Designing a nanobody against a Fur family ferric uptake regulator

The target, a Fur family ferric uptake regulator from Chloroflexota, has this sequence, which may be one domain of the protein: MGFTELANARLETIGFRSTAPRRAVLRAIEAAGAPFTVEDLLASLPDVGRATVFRTIKLLHELDLLCRVPLEDGSVRYQLSEGGHHHHLVCRGCGRFTEFTDLELDARIQEQARAHDFILEGHAVELYGLCRECRGQGA

The starting binder is a 113-residue nanobody: QVQLQESGGGLVQPGGSLRLSCAASGTTVEDDVMGWYRQAPGKERELVASILTELYIDYAESVEGRFTISRDNVKNTLYLQMNSLKPEDTAMYYCRDEDSGSWGQGTQVTVSS

Backbone model:
């Protein structure tokens, strides 16, 4: 099942009917293949209104189907979520995200929540720097 | 009926700042996707910035880092703070309600020495 079909199914479970404009947005996100901005999507979707694009992105982010990563320059990039972990290495050179998992980091995060008597309902970790390709070009 | 009224344009020197306002009636700026557009003489109207919420904001690359879109939900007013203005920013600036498709009448910004 592709992303578009999965996302539509998830949206329908929370009461959002499938519509042609929303499916077009979902297909454009699936086709992006890399981190994207709202402007990137709008350029590829001349027949879909800006409001529909923003609301679709918001819904997908709330469903954990997109990762949202604000960059230091004030721009925001989005990428398909790869399975429930929200740990990213973000390259300031090219803007690509690399997801990572680390069970010991997760355990430390849980330990902090427990130490503060906090019910943890989620977390995200973004590490900003330069990827292998970009550090070789601008170091 | 959605009505949008821009103000705050004017003549400013390069490197200067202006804050544009867009007073709205017939809609709630908090609930809608709102945007700022500009049109320089002889050019097509282009997006400058848009906002759904403070988490969902988009800027044109040419203004990113210099312009900030915001809103005051009590005054039902959209703002565009423009810093480090360049002659290339000279244009008529328009407020738009993306949900209704309504436009304001525009306010002129001129950046020249």
């Amino acid at each position: 099942m592709g992303f578009t079909e999965l996302a539509n199914a998830r949206l329908e479970t929370i009461g959002f009917r499938s519509t042609a404009p929303r499916r077009a947005v979902l297909r454009a996100i699936e086709a992006a293949g890399a981190p994207f901005t709202v402007e990137d999507l709008l350029a590829s979707l001349p027949d879909v209104g800006r409001a529909t694009v923003f609301r679709t992105i918001k819904l997908l982010h709330e469903l954990d189907l997109l990762c949202r990563v604000p960059l230091e320059d004030g721009s925001v990039r989005y990428q398909l979520s790869e399975g429930g972990h929200h740990h990213h290495l973000v390259c300031r050179g090219c803007g690509r995200f690399t997801e990572f998992t680390d069970l010991e980091l997760d355990a430390r995060i849980q330990e902090q929540a427990r130490a503060h008597d906090f019910i943890l309902e989620g977390h995200a970790v973004e590490l900003y720097g330069l990827c292998r390709e970009c550090r070789g070009q601008g170091a | 009926q959605v009505q949008l009224q821009e103000s705050g344009g004017g003549l400013v020197q390069p490197g200067g700042s202006l804050r544009l306002s867009c007073a709205a009636s017939g809609t709630t700026v908090e609930d809608d996707v709102m945007g700022w557009y500009r049109q320089a003489p002889g050019k097509e109207r282009e997006l400058v910035a848009s906002i759904l919420t403070e988490l969902y904001i988009d800027y044109a690359e040419s203004v990113e880092g210099r312009f900030t879109i915001s809103r005051d939900n009590v005054k039902n007013t959209l703002y565009l703070q423009m810093n480090s203005l360049k002659p290339e920013d000279t244009a008529m600036y328009y407020c738009r309600d993306e949900d209704s498709g309504s436009w304001g009448q525009g306010t002129q910004v001129t950046v020249s020495s």

The site is largely helical. On the target, Val38, Ala51, Phe54 and Ile57 offer nonpolar surface among Glu39, His61 and the basic Arg50, Arg55 and Lys58, while strands contribute Arg68, Ser75, Val76 and Tyr78.

All structures and binding effects here are computed predictions, not measurements. Numbering runs sequentially along each chain, with no antibody scheme. Each candidate carries binder mutations made on the baseline, the best design so far.

The first candidate is Tyr56Glu, in CDR2, and predicted affinity decreases. The tyrosine lies against the target's Phe54, Ile57, Lys58 and Tyr78 and hydrogen-bonds to its His61. The mutant cannot be placed reliably, but a small, charged side chain is probably a poor substitute for that ring.

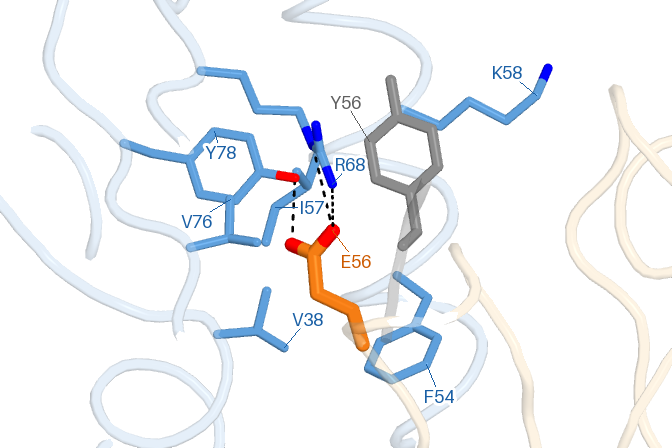
Tyr56Glu, with the old side chain gray, the new one orange, and target residues including Phe54, Ile57 and Lys58 blue. In every panel, a dashed line is a polar contact in that particular model; some don't hold up in repeat predictions, and the text doesn't count them.

Ser50Asp, also in CDR2, decreases predicted affinity sharply. The serine hydrogen-bonds to target Arg50 and touches target Phe54. Aspartate might seem a natural partner for arginine, yet no dependable binding geometry emerges. Burying a carboxylate beside the phenyl ring may cost more than a salt bridge could repay.

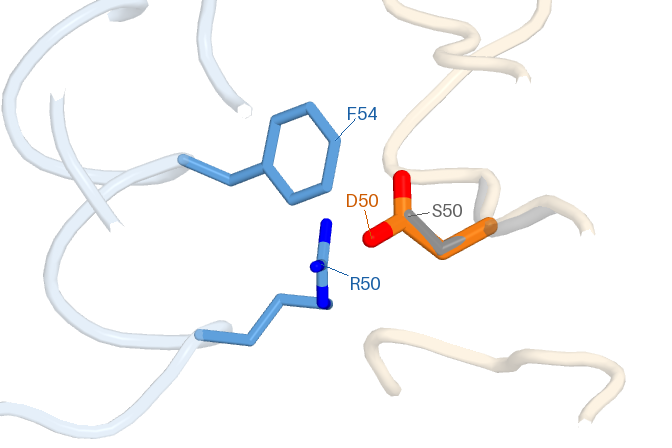
Ser50Asp, laid onto the baseline pose beside target Arg50 and Phe54.

With Val33Phe, in CDR1, predicted affinity decreases steeply. Valine rests on the target's Ala51 and Phe54. The mutant's position is uncertain, perhaps because there is no room for a ring.

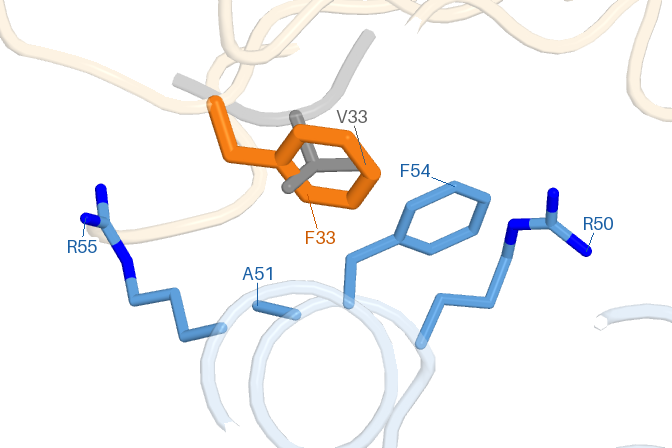
Val33Phe near target Arg50, Ala51, Phe54 and Arg55.

Ser50Asp + Leu52Trp brings a large decrease in predicted affinity, with no trustworthy model of the complex. In the baseline, CDR2's Leu52 fits against target Phe54, Arg55 and Lys58. Tryptophan could crowd them, but Ser50Asp is already damaging alone, so tryptophan's own effect is unknown.

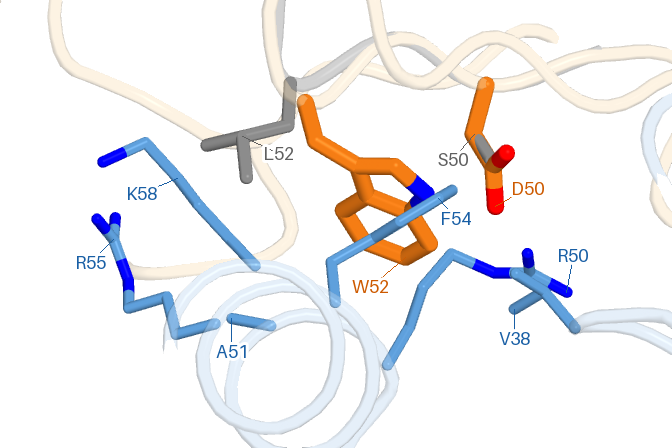
Ser50Asp + Leu52Trp, laid onto the baseline pose near target Arg50, Phe54, Arg55 and Lys58.

Next is Asp58Ser, in CDR2, and predicted affinity increases. The aspartate forms a salt bridge with target Arg50, touches Val38 and Phe54, and hydrogen-bonds to the backbone of Glu39, whose negative charge lies close to its own. Serine gives up the bridge and the Phe54 contact but still touches target Val38 and Glu39, hydrogen-bonding to the latter. Relief of repulsion may outweigh the losses in this setting. This candidate becomes the baseline.

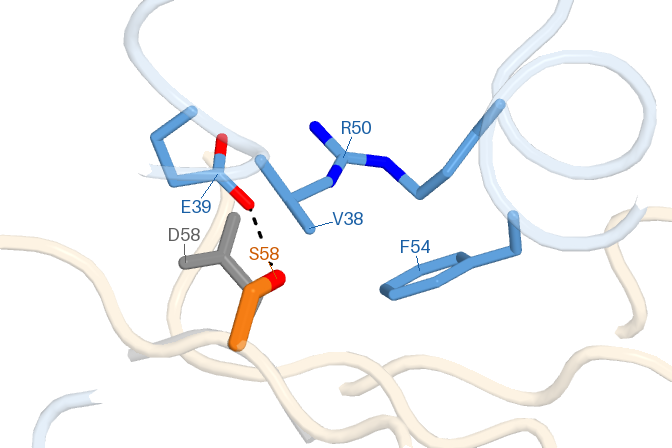
Asp58Ser among target Val38, Glu39, Arg50 and Phe54.

For Leu52Thr + Leu55Tyr + Ser58Glu, predicted affinity decreases greatly, and the binder finds no convincing placement. These mutations shorten the side chain on target Phe54, replace the leucine on target Arg68, and return an acid to the vicinity of target Glu39. Any could contribute.

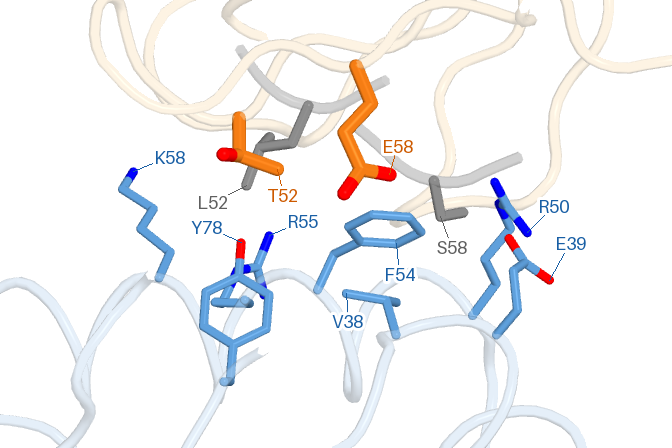
Leu52Thr and Ser58Glu with target residues including Glu39, Phe54, Arg55 and Lys58.

Thr28Val + Thr53Asp + Tyr56Phe increases predicted affinity. Position 28, in CDR1, makes no lasting target contact before or after. In CDR2, Asp53 gains a salt bridge to target Lys58 where threonine had no steady partner. Phe56 loses the hydrogen bond to target His61 but keeps contact with Phe54, Lys58 and His61, and adds Ile57 and Tyr78 relative to the baseline. Elsewhere, binder Glu64 loses a hydrogen bond to the backbone of target Ser75. Charge pairing and ring packing are both plausible causes, and all three mutations are carried forward.

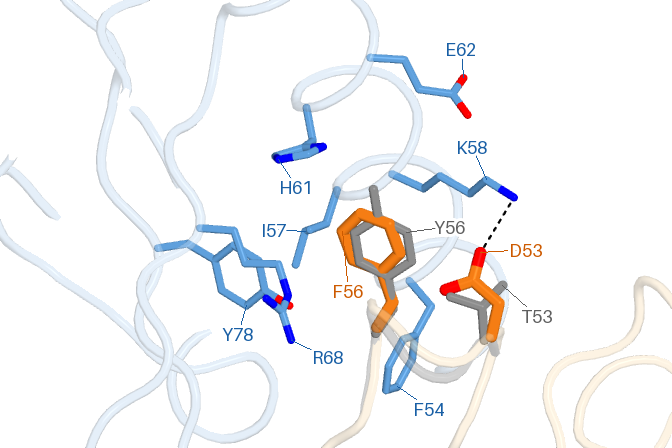
Thr53Asp and Tyr56Phe with target residues including Phe54, Ile57, Lys58, His61 and Tyr78.

The reversion Ser58Asp leaves predicted affinity about the same. Aspartate touches target Val38 and Glu39, trading serine's hydrogen bond to Glu39 for a close approach of like charges. Binder Leu47 gains contact with that glutamate, while binder Ser50 loses its hydrogen bond to target Arg50. Serine stays, though its earlier advantage seems to depend on context.

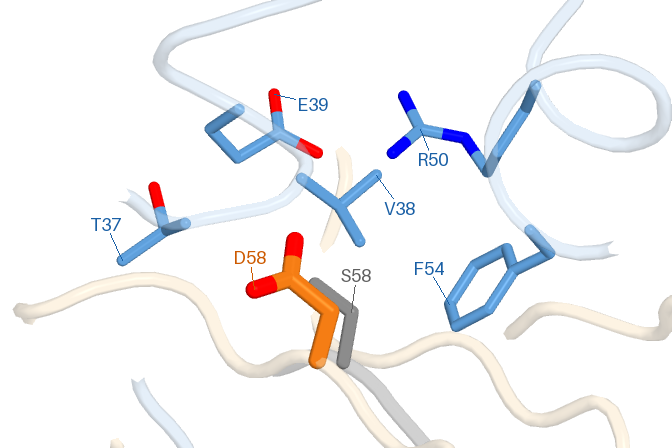
Ser58Asp near target Val38, Glu39, Arg50 and Phe54.

With Val33Ile + Leu55Ile + Glu98Gln, predicted affinity decreases sharply. The baseline has Val33 on target Ala51 and Phe54, Leu55 on target Arg68, and CDR3's Glu98 in a salt bridge with target Arg50. The new complex is too uncertain to read. Each mutation looks conservative, but together they alter both shape and charge.

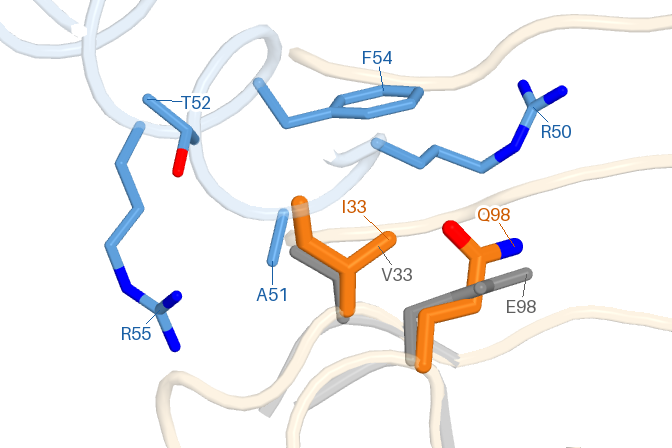
Val33Ile and Glu98Gln, laid onto the baseline pose near target Arg50, Ala51 and Phe54.

Leu55Ser decreases predicted affinity. The backbone hydrogen bond to target Arg68 survives, but leucine's packing against that residue disappears, and binder Glu64 regaining its bond to target Ser75 does not compensate. Arginine has a nonpolar stem, and covering it probably matters here.

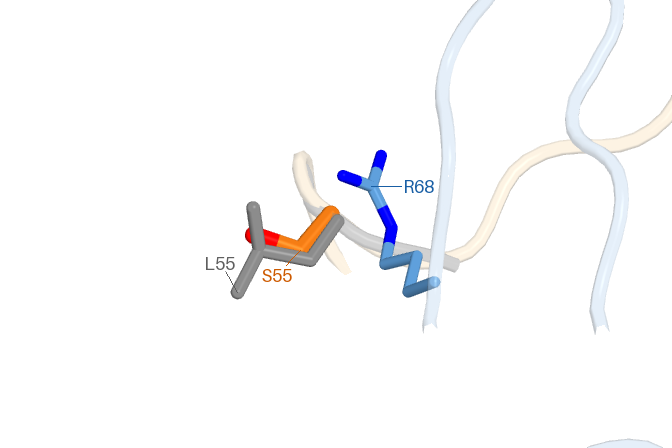
Leu55Ser beside target Arg68.

After Asp31Gln, in CDR1, predicted affinity is essentially unchanged. Both residues make a backbone hydrogen bond with target Arg55, which presumably depends little on the side chain. The baseline keeps Asp31.

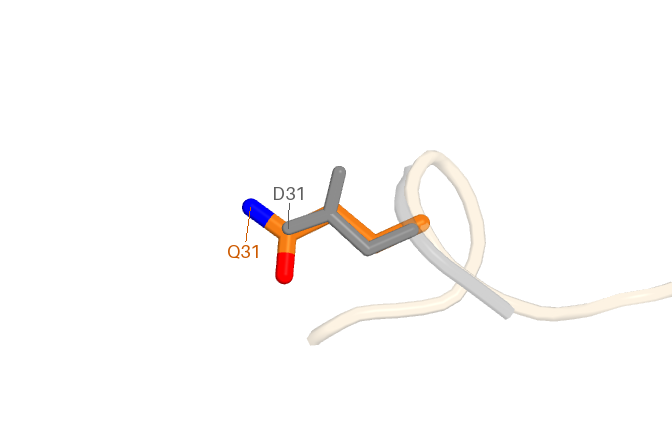
Asp31Gln, with no target residue close enough to be drawn.

Asp32Glu + Ile57Phe gives an increase in predicted affinity. Either acid at position 32 only grazes target Arg55. The binder's Ile57 merely brushes target Phe54 and Val76, whereas phenylalanine settles against Val76. Binder Glu64 meanwhile loses contact with target Ser75. The new nonpolar packing is a plausible explanation, although neither mutation is tested alone. Both enter the baseline.

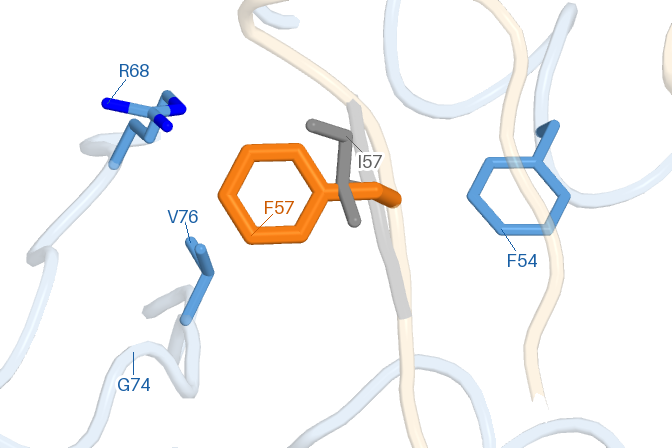
Ile57Phe with target Phe54, Arg68, Gly74 and Val76.

For Ser50Pro + Asp53Gly + Glu98Asn, the decrease in predicted affinity is large. No reliable arrangement is found, but the acids that paired with target Lys58 and Arg50 are gone. Proline, replacing the serine against target Phe54, may also distort the backbone. These effects cannot be separated.

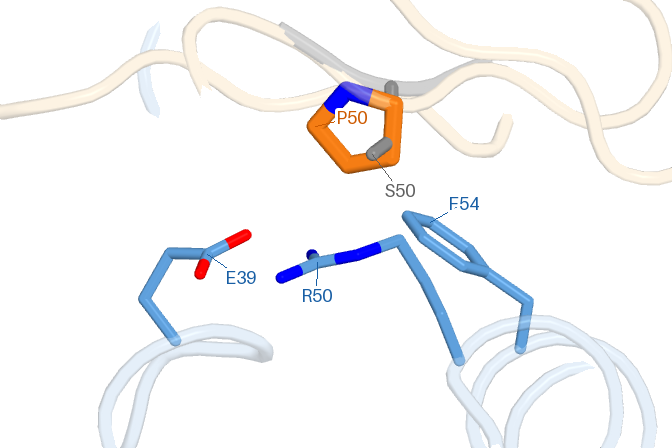
Ser50Pro, laid onto the baseline pose near target Glu39, Arg50 and Phe54.

Phe56Met decreases predicted affinity. Methionine still reaches the target's Phe54 and Ile57 but loses its Lys58, His61 and Tyr78. Being hydrophobic is apparently not enough: a flexible chain covers less of this patch than a flat ring.

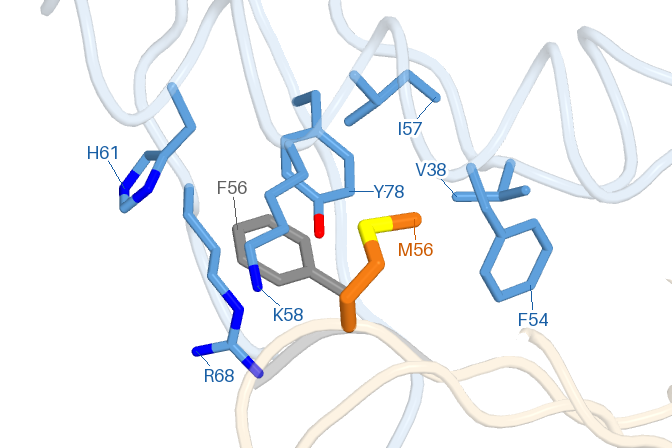
Phe56Met with target residues including Phe54, Ile57, Lys58, His61 and Tyr78.

With Glu98Gln alone, predicted affinity decreases. Glutamine is similar in size and still lies against target Arg50, but cannot form the salt bridge, which points to the charge as the useful feature. The decline is smaller than when Val33Ile and Leu55Ile accompany it, suggesting that one or both add a cost.

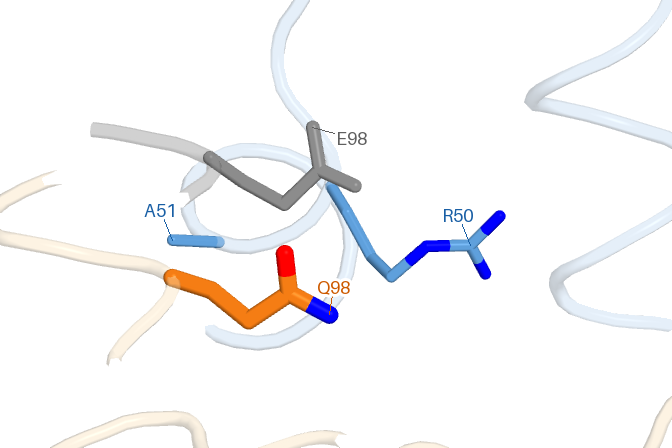
Glu98Gln beside target Arg50 and Ala51.

Phe56Tyr makes little difference to predicted affinity, and phenylalanine stays. Tyrosine recovers the hydrogen bond to target His61 and gives up contact with target Tyr78, apparently an even trade. This hints that the earlier gain from Thr28Val + Thr53Asp + Tyr56Phe owes little to the change of ring.

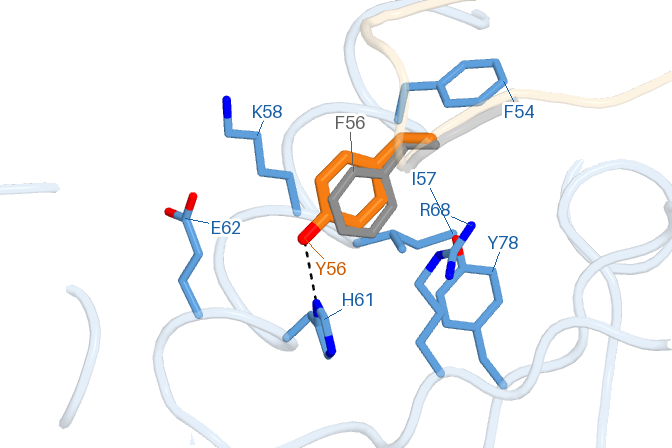
Phe56Tyr with target residues including Phe54, Ile57, Lys58, His61 and Tyr78.

The best design overall carries Thr28Val + Asp32Glu + Thr53Asp + Tyr56Phe + Ile57Phe + Asp58Ser. Its predicted affinity is far higher than the starting binder's, and its interface is modelled with moderate confidence. Its sequence is: QVQLQESGGGLVQPGGSLRLSCAASGTVVEDEVMGWYRQAPGKERELVASILDELFFSYAESVEGRFTISRDNVKNTLYLQMNSLKPEDTAMYYCRDEDSGSWGQGTQVTVSS

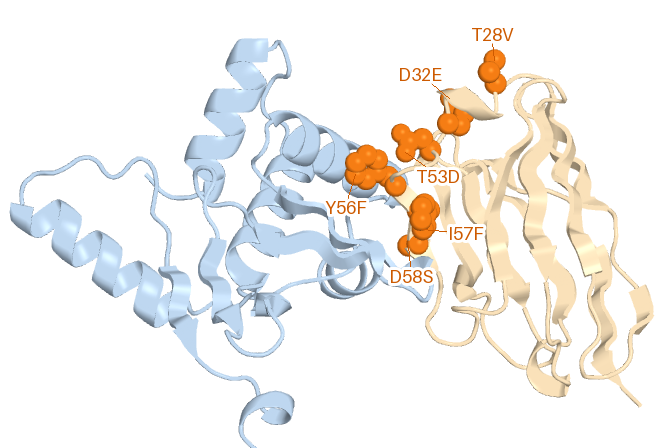
The final complex, with the target pale blue, the binder pale orange, and side chains that differ from the start as orange spheres.

Against this target, the predictions favor a nonpolar core around the target's Phe54, supplied mainly by CDR2. Binder position 56 does best with an aromatic ring, either phenylalanine or tyrosine, with Val33 and Leu52 sharing the same surface. Leucine at 55 covers target Arg68, and phenylalanine at 57 probably helps by reaching target Val76. Around this core, binder acids meet target bases: Glu98 pairs with Arg50, Asp53 with Lys58, and Asp99 with Arg55, though only Glu98 is tested alone.

The predictions also favor keeping serine at binder position 50, while serine at 58, beside target Glu39, matches or beats aspartate. They argue against a bulky ring at 33, an acid at 50 or 56, trimming the packing surface at 55 or 56, and neutralizing Glu98. Although the site is rich in basic residues, acids appear to suit its rim better than its nonpolar center.